# Reading a minibinder's interface with RimM

The target is ribosome maturation factor RimM from Candidatus Manganitrophaceae bacterium: MNEDLITIGKVLKPLGLQGEVKVALLTDFPERFDDLETVTVRRNEGDFFQLDIARVRHGAPFVYLSFVGLTDLAKVRPLQGALLQVPASERVVLREGRYFHSDLLGMDVYTTSGLVLGEISDIIETGSHDVLVVSNGTKEFMIPAHPKFVVSLDLLKKRIVIDPVEGLLDL

The starting design is an 82-residue minibinder: EKLEELIKELREIIENFKEDNIERFLKLAAKARKYAKNKKELKELAKIVSKFVEILFENGNYKGFKRAVQILKYLKKLEKKQ

Predicted structure:
């Protein structure tokens, strides 16, 4: 029950005659479209409604959507220029602290000073915060997935930047 | 039984946490790992070690934290094999 909506895309134009639309991505996480069953379509402040998503096709930097019941050009033409919105809670659908474990494995890890630590090889669940296991082939680092240490997380670039405190890195 | 005795001692260290007991905890946990033979015992030990990981994190003892997490990682790996 979220009262706030966030915009994740904008309908640019119909594509073809079968009801597919080309959508500009306004989210850093385009894969989230794969899990959406419905989306709010907003044509202006007072003109919005929900549509059920039938198919998602990826083609960076765009995504191509079709909607249940809107199977021809005439039915999707009025959607041109509309914003695609979801509840704020769905923008950050990460199970254990705002990220999927499977999306984090293999990401490159840097410090704020530019030091390369390695890549995420494992994630260890604990009672409060998960622990990122970072390996460079010879050393392992154990970094709590906590805002105190994790400065930025970029799933598209496969990069995490951490701010190490004294003693966290065994240097 | 050896495992029950080790678990009891590990719980006592957690309840009366002192930095001087970190090394003892880690050695006992590594020993207890060798005696845990099934999924239930591994889960119980992992839960205890997870609690100690949290204590070390909250106290800013990152060297102990790393060692405790390494033990936890191994316990969870063994648990999956069950």
């Amino acid at each position: 029950m979220n009262e706030d909506l966030i915009t994740i895309g904008k309908v640019l134009k119909p594509l073809g005659l079968q009801g597919e639309v080309k959508v500009a991505l306004l989210t850093d996480f385009p894969e989230r479209f794969d899990d959406l069953e419905t989306v709010t379509v907003r044509r202006n402040e007072g003109d919005f409604f929900q549509l059920d998503i039938a198919r998602v096709r990826h083609g960076a930097p765009f995504v191509y959507l079709s909607f249940v019941g809107l199977t021809d050009l005439a039915k999707v033409r009025p959607l041109q220029g509309a914003l695609l919105q979801v509840p704020a809670s769905e923008r950050v659908v990460l199970r254990e602290g705002r990220y999927f474990h499977s999306d984090l494995l293999g990401m490159d890890v840097y410090t704020t000073s530019g030091l390369v630590l390695g890549e995420i090889s494992d994630i260890i669940e604990t009672g409060s915060h998960d622990v990122l296991v970072v390996s460079n082939g010879t050393k392992e680092f154990m970094i709590p997935a906590h805002p105190k240490f994790v400065v930025s997380l970029d799933l598209l670039k496969k990069r995490i930047v951490i701010d190490p405190v004294e003693g966290l890195l065994d240097l | 039984e050896k495992l029950e005795e080790l678990i009891k001692e590990l719980r006592e260290i957690i309840e009366n946490f002192k930095e001087d007991n970190i090394e003892r905890f880690l050695k006992l946990a590594a020993k207890a790992r060798k005696y845990a033979k099934n999924k239930k015992e591994l889960k119980e030990l992992a839960k205890i070690v997870s609690k100690f990981v949290e204590i070390l994190f909250e106290n800013g003892n990152y060297k102990g934290f790393k060692r405790a997490v390494q033990i936890l990682k191994y316990l969870k790996k063994l648990e999956k094999k069950q």

The site on RimM combines strand residues, including I124, V131, E140, M142 and P144, with loops around E125 to H129, H146 to F149 and V165 to L171. The binder faces it with helices 3 and 4. Below, every residue numbered above 100 belongs to the target, and the rest belong to the binder. All structures and binding verdicts here come from computation, with no experimental measurement behind them.

## Helix 3 and the loops beside it

What follows from changing E to M at position 54 and F to A at position 57? The pair is predicted to be advantageous. In the starting design, E54 hydrogen bonds to the backbone of G127 and S128, and F57 lies against P144, H146 and F149. Now M54 rests on H129, while A57 only grazes the target. Elsewhere, S50 meets T126 and K76 bonds to the backbone of E125, although K66 loses its hold on E140 and M142. Removing the bulky ring may let the binder settle differently. Both edits enter the current lead.

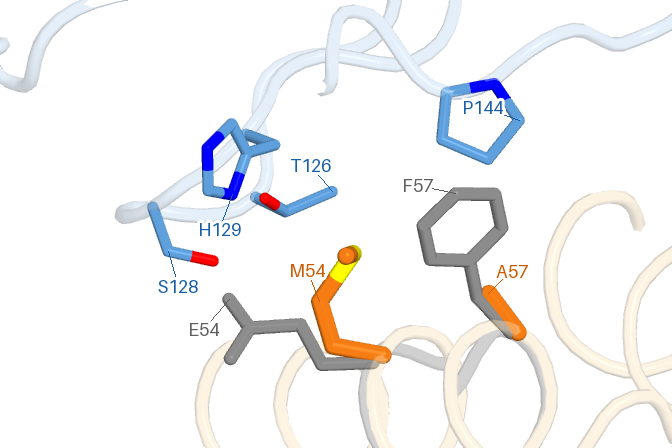
F to A at 57 and E to M at 54 near T126, S128, H129 and P144, with the old binder laid onto the new pose; old side chains are gray, new ones orange and target residues blue. Throughout, dashed lines are the polar contacts of just the one model drawn; the text goes by what most predictions agree on, which may be fewer bonds.

## Helix 4 across the strands

How does the design respond to Y to F at position 62, K to R at position 66 and K to R at position 73? The modelled interaction gets much stronger. F62 keeps the tyrosine's contacts with F149, V165, G167 and L168, a largely nonpolar patch that may have little use for a hydroxyl. Where K66 bonded to the backbone of L168, R66 bonds to that of G167 and D170. R73 retains I124, reaches M142 and forms a salt bridge with E140. Arginine's broad charged tip plausibly suits these oxygen-rich partners. A backbone hydrogen bond also appears between E58 and K148. The credit cannot be divided, and all three edits are carried forward.

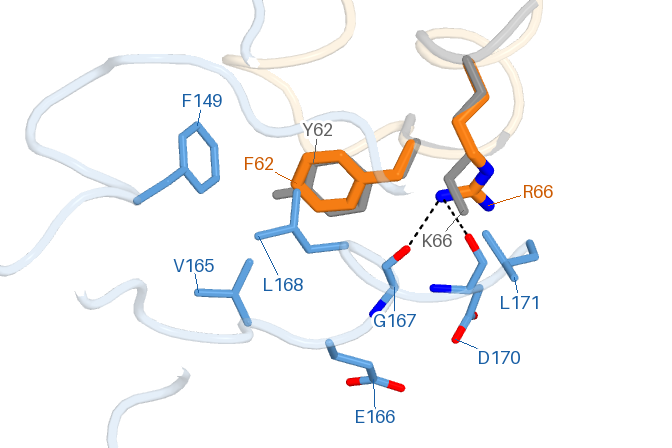
Y to F at 62 and K to R at 66, beside F149, V165, G167, L168 and D170.

Now what about F to L at position 65, R to F at position 66 and K to P at position 76? The result is a large predicted loss. F65 spans V131, M142 and P144, but leucine reaches only P144. F66 lies against M142 and L171 and cannot supply arginine's hydrogen bonds. P76 lets go of I124 and E125, and proline may also disturb the helix. The current lead stands.

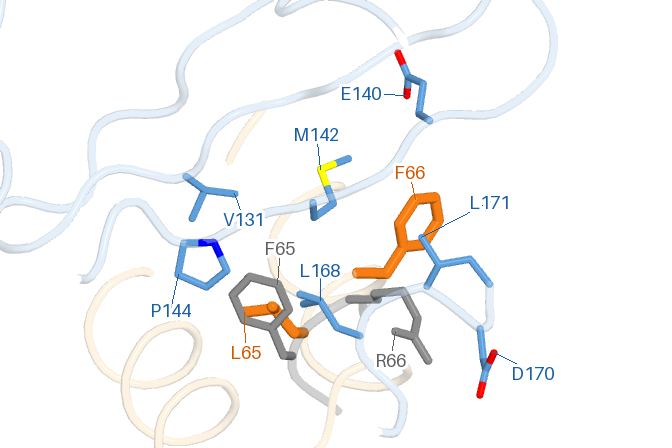
R to F at 66 and F to L at 65, with V131, M142, P144, D170 and L171.

Where does a trial of V to A at position 53, F to L at position 62 and F to Y at position 65 land? It underperforms in silico by a wide margin and is dropped. A53 loses valine's faint contact with V131, while L62 keeps the same partners as phenylalanine. Y65 bonds to the backbone of M142 and touches P144 and L168, but leaves V131, as does V69. R66 also loses its bond to D170. The added hydroxyl may pull the ring away from its nonpolar seat.

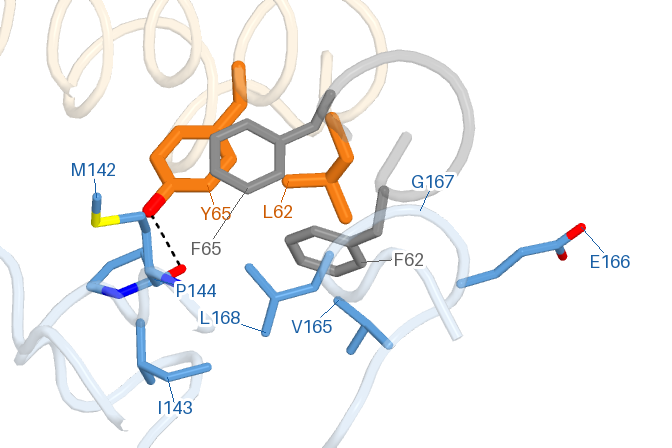
F to L at 62 and F to Y at 65, near M142, P144, V165 and L168.

What is the effect of R to Y at position 66, L to H at position 72 and K to N at position 76? The modelled interaction becomes much weaker, and none of the edits is kept. Like phenylalanine, Y66 trades the bonds to G167 and D170 for contact with M142 and L171. H72 still meets I124, though with a more polar side chain. N76 is seemingly too short to hold I124 or E125. Both ends of the helix's contact strip thus lose polar attachments.

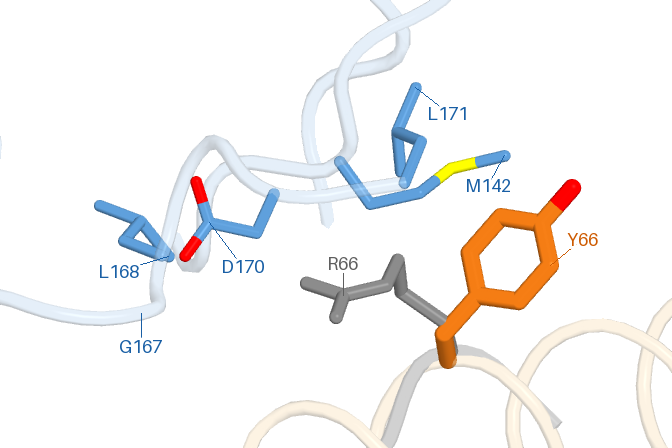
R to Y at 66, among M142, G167, D170 and L171.

How do M to Q at position 54, F to Y at position 65 and R to L at position 66 fare together? They are predicted to be damaging, so the current lead remains. Q54 moves from H129 to S128 and bonds to the backbone of T126. Y65 again bonds to M142 and leaves V131, while L66 gives up arginine's bonds for M142 and L171. New hydrogen bonds apparently do not guarantee a better fit.

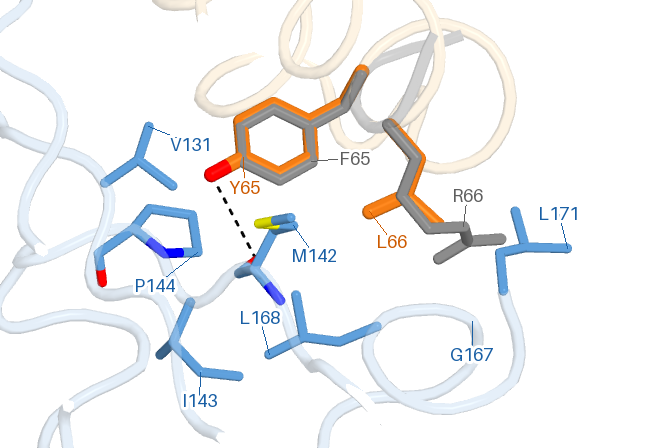
F to Y at 65 and R to L at 66, with V131, M142, P144, G167 and L171.

And if the edits are M to L at position 54, F to V at position 65 and K to R at position 76? A large loss is predicted, and the set is discarded. L54 shifts from H129 to T126 and S128, and R76 keeps the bond to E125 while leaving I124. V65 has no lasting contact with RimM, and the bonds from E58 to K148 and R66 to G167 disappear. The space left by the phenyl ring is the likeliest problem, although this trial does not isolate it.

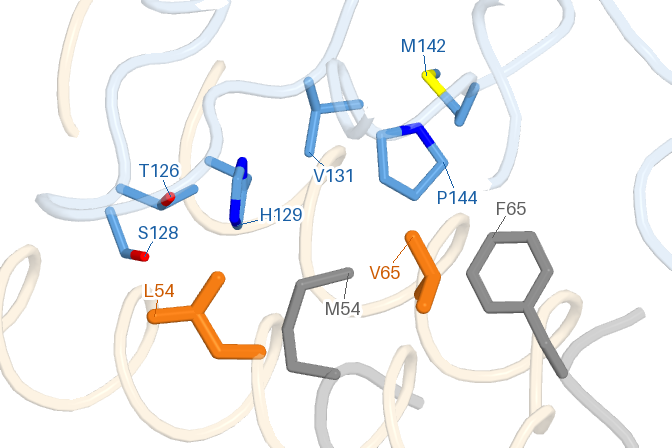
M to L at 54 and F to V at 65, near T126, H129, V131, M142 and P144.

## The rim of the site and its link to the center

What comes of S to T at position 50 with E to D at position 58? The variant underperforms in silico and is set aside. T50 touches T126 just as serine does, but D58 loses the backbone bond to K148, and A57 slips off P144. Since each edit adds or removes just one carbon, the cause may be a subtle shift in how helix 3 sits.

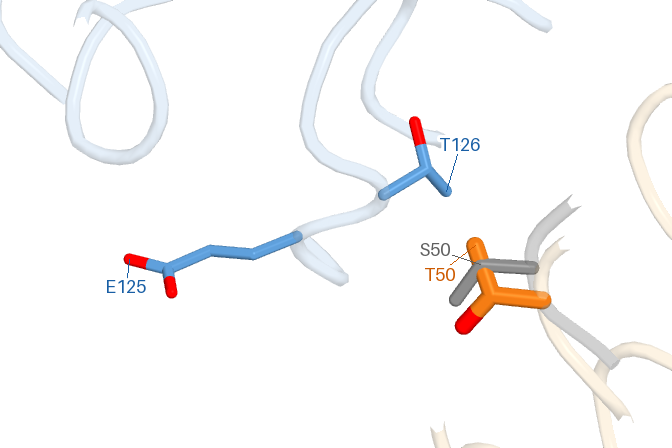
S to T at 50, next to E125 and T126.

What does the model make of E to A at position 58, R to K at position 66 and V to D at position 69? It predicts a severe loss. The binder can no longer be placed reliably, so its new contacts cannot be read. In the current lead, which stays, V69 sits against V131 and M142. Burying a negative charge there would be costly, making aspartate a reasonable but unproven suspect.

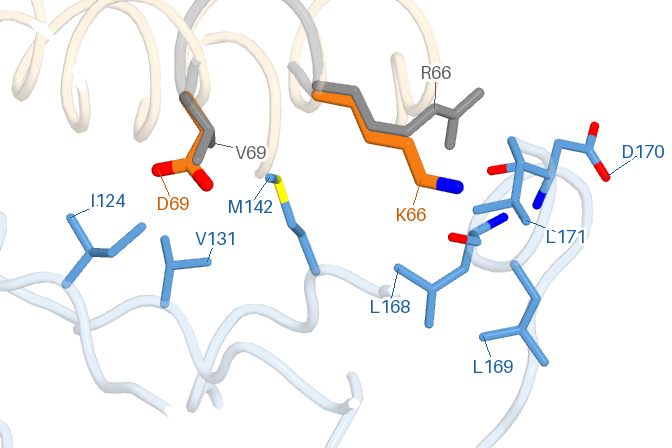
R to K at 66 and V to D at 69, laid onto the earlier design's pose near V131, M142 and D170.

How does the binder take E to K at position 12, S to G at position 50 and K to R at position 76? This combination outperforms the current lead in silico and replaces it. Position 12, in helix 1, stays clear of RimM. G50 only brushes T126, while M54 and L72 now lie against that residue and M54 also reaches P144. R76 leaves I124 but rests along E125, keeping the backbone bond. Removing serine's side chain may let the loop nestle closer. Arginine at 76 also featured in an earlier predicted loss, so it cannot simply claim the credit.

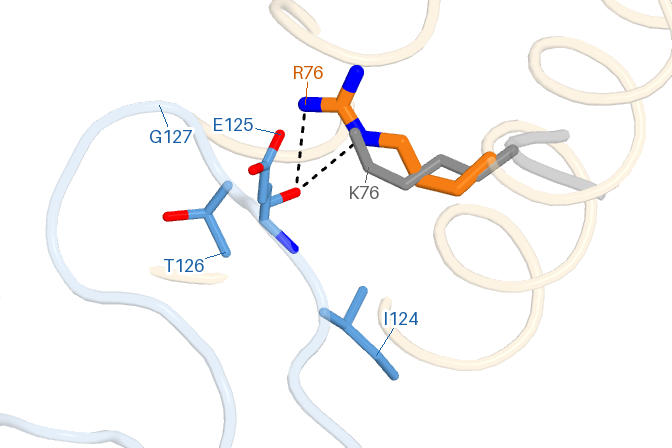
K to R at 76, alongside I124, E125, T126 and G127.

What happens with E to Q at position 58, R to E at position 73 and R to N at position 76? The modelled interaction gets weaker, and the edits are not retained. Q58 keeps the K148 bond and adds a hydrogen bond to H146. However, E73 loses the salt bridge and brings a like charge toward E140, while N76 gives up the bond to E125. These losses probably outweigh the new contact.

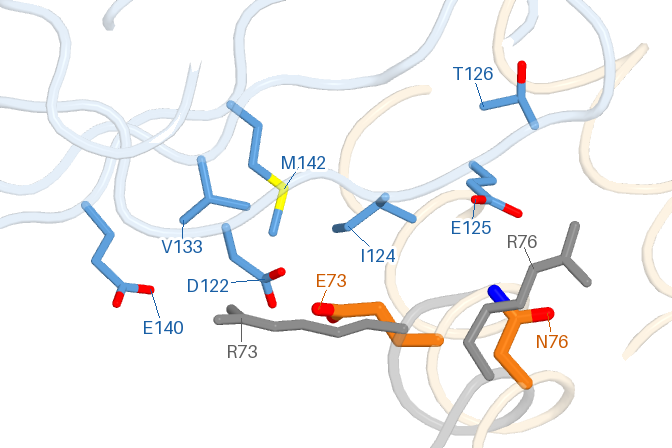
R to E at 73 and R to N at 76, near I124, E125 and E140.

## Around H146 and away from the interface

Does anything shift with F to Y at position 17, E to L at position 58 and V to A at position 69? The trio is predicted to be tolerated, with no clear change, so the current lead stays. Position 17 is in a loop and contacts RimM in neither form. L58 adds contact with H146 and preserves the K148 bond, which uses the binder's backbone and so does not require glutamate. A69 loses V131 but keeps M142, which Q70 now also touches.

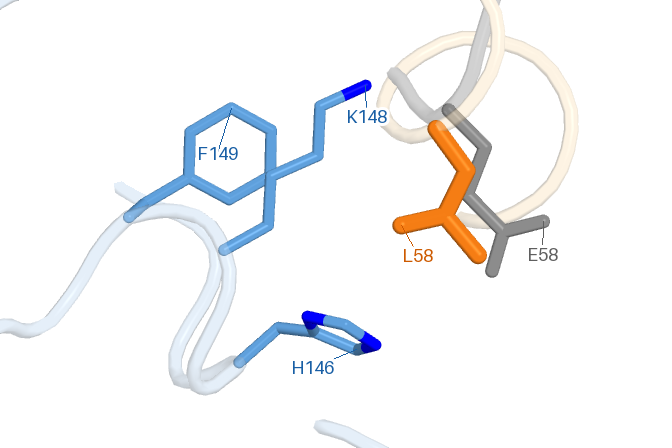
E to L at 58, with H146, K148 and F149.

What if L to K at position 6 accompanies E to L at position 58 and V to A at position 69? Predicted binding is again about level, and nothing is adopted. Position 6 is off the interface before and after, and L58, A69 and Q70 repeat their contacts. A smaller nonpolar residue seems acceptable at 69, at least alongside L58.

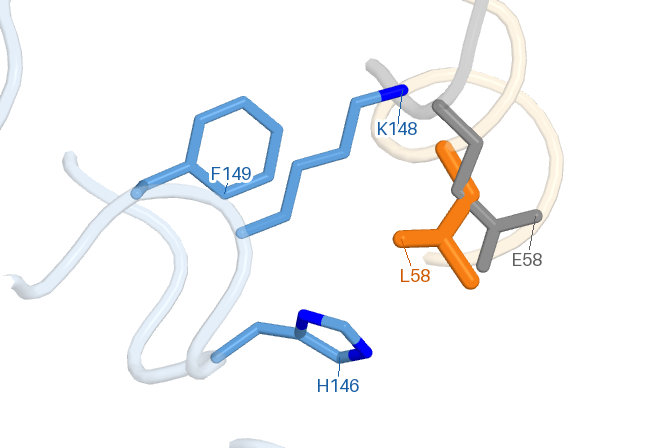
E to L at 58, beside H146, K148 and F149.

What about pairing E to L at position 58 with N to K at position 59? The pair is neutral in silico, leaving the current lead in place. Neither residue at 59 engages RimM, while L58 again meets H146 and keeps the K148 bond. With V69 intact, this suggests that the extra H146 contact is worth little.

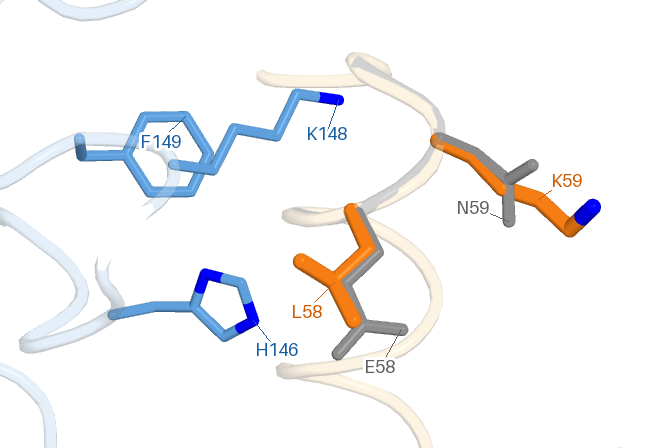
E to L at 58 and N to K at 59, near H146, K148 and F149.

How much do L to Q at position 10 and I to V at position 14 matter? They are predicted to be tolerated without a gain, and are not carried forward. Both helix 1 positions stay out of contact with the target, and the interface merely adds contact between A57 and F149. This says little about their effect on the binder's own stability.

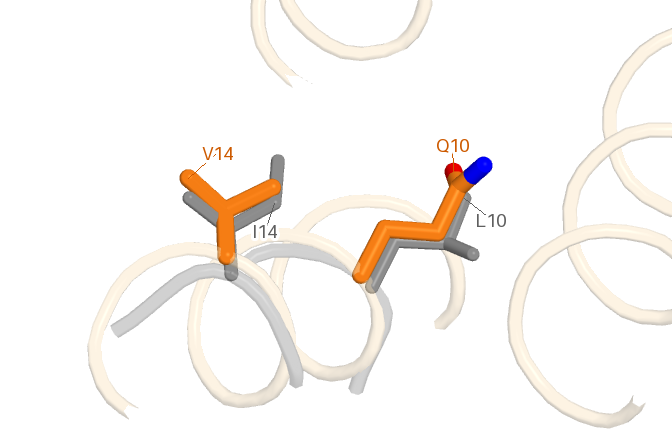
L to Q at 10 and I to V at 14, with no target residue close enough to be drawn.

Where do E to R at position 5, E to L at position 58 and G to N at position 64 leave the design? The modelled interaction is essentially unchanged, as is the current lead. Positions 5 and 64 remain clear of RimM, and L58 touches H146 as before. A57 gains F149 and F62 gains E166, while M54 leaves T126, small changes that may cancel out.

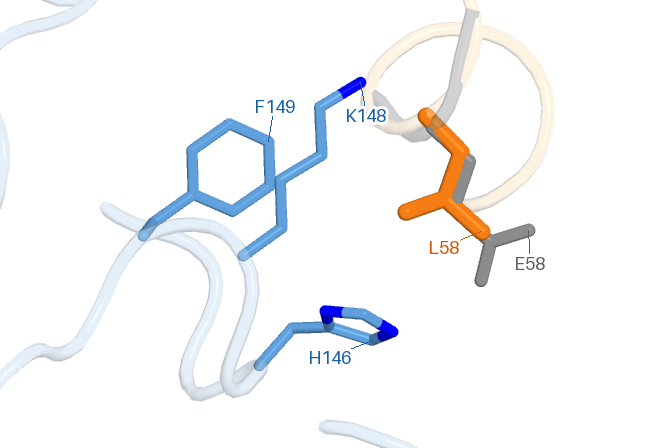
E to L at 58, close to H146, K148 and F149.

## Helix 4 beside E140 and D170

What is the outcome of R to S at position 66 and R to Y at position 73? It is a predicted loss, and the edits are left behind. Y73 spreads over D122, I124, V133 and M142 and hydrogen bonds to D122, but gives up the E140 salt bridge. S66 merely skims L171, without the bonds to G167 and D170. Broader contact at 73 apparently cannot make up for what the arginines provide.

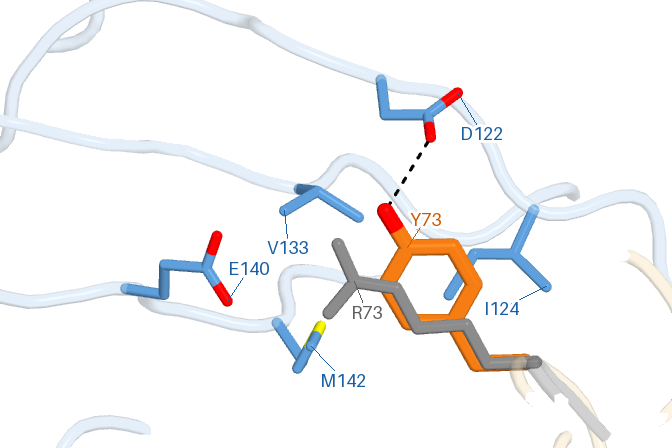
R to Y at 73, among D122, I124, V133, E140 and M142.

## What RimM asks of a binder

The best design overall, which far outperforms the start in silico and has a confidently modelled interface, is: EKLEELIKELRKIIENFKEDNIERFLKLAAKARKYAKNKKELKELAKIVGKFVMILAENGNFKGFRRAVQILRYLRKLEKKQ

It carries K12, G50, M54, A57, F62, R66, R73 and R76 in place of the starting residues.

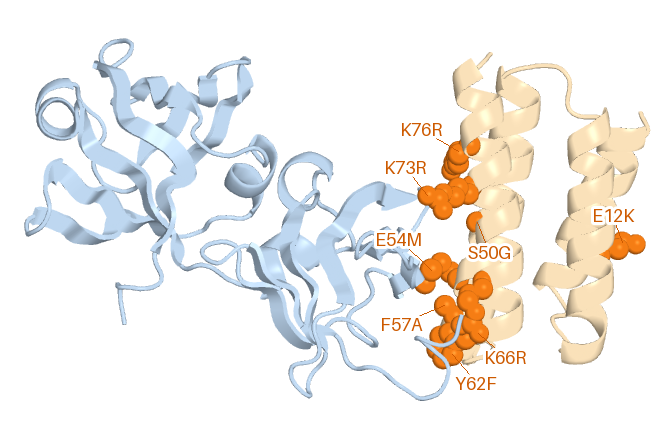
The whole final complex, with the target pale blue, the binder pale orange and side chains that differ from the start as orange spheres.

The predictions favor a nonpolar strip along helix 4: F62 against F149, V165 and L168, F65 across V131, M142 and P144, valine or alanine at 69, and L72 against I124 and T126. Around it they favor long, positive side chains, with R66 bonding to the backbone of G167 and D170, R73 pairing with E140 and R76 bonding to the backbone of E125. On helix 3, they favor flexible M54 between small residues at 50 and 57, and glutamate or leucine at 58 with the backbone bond to K148 intact.

Because the edits come in groups, the cautions are inferences too. The predictions argue against shrinking F65 or giving it a hydroxyl, replacing R66, placing acidic residues at 69 or 73, and putting asparagine or proline at 76. Extra contacts appear to offer little when they come at the expense of the nonpolar center or the arginines around it.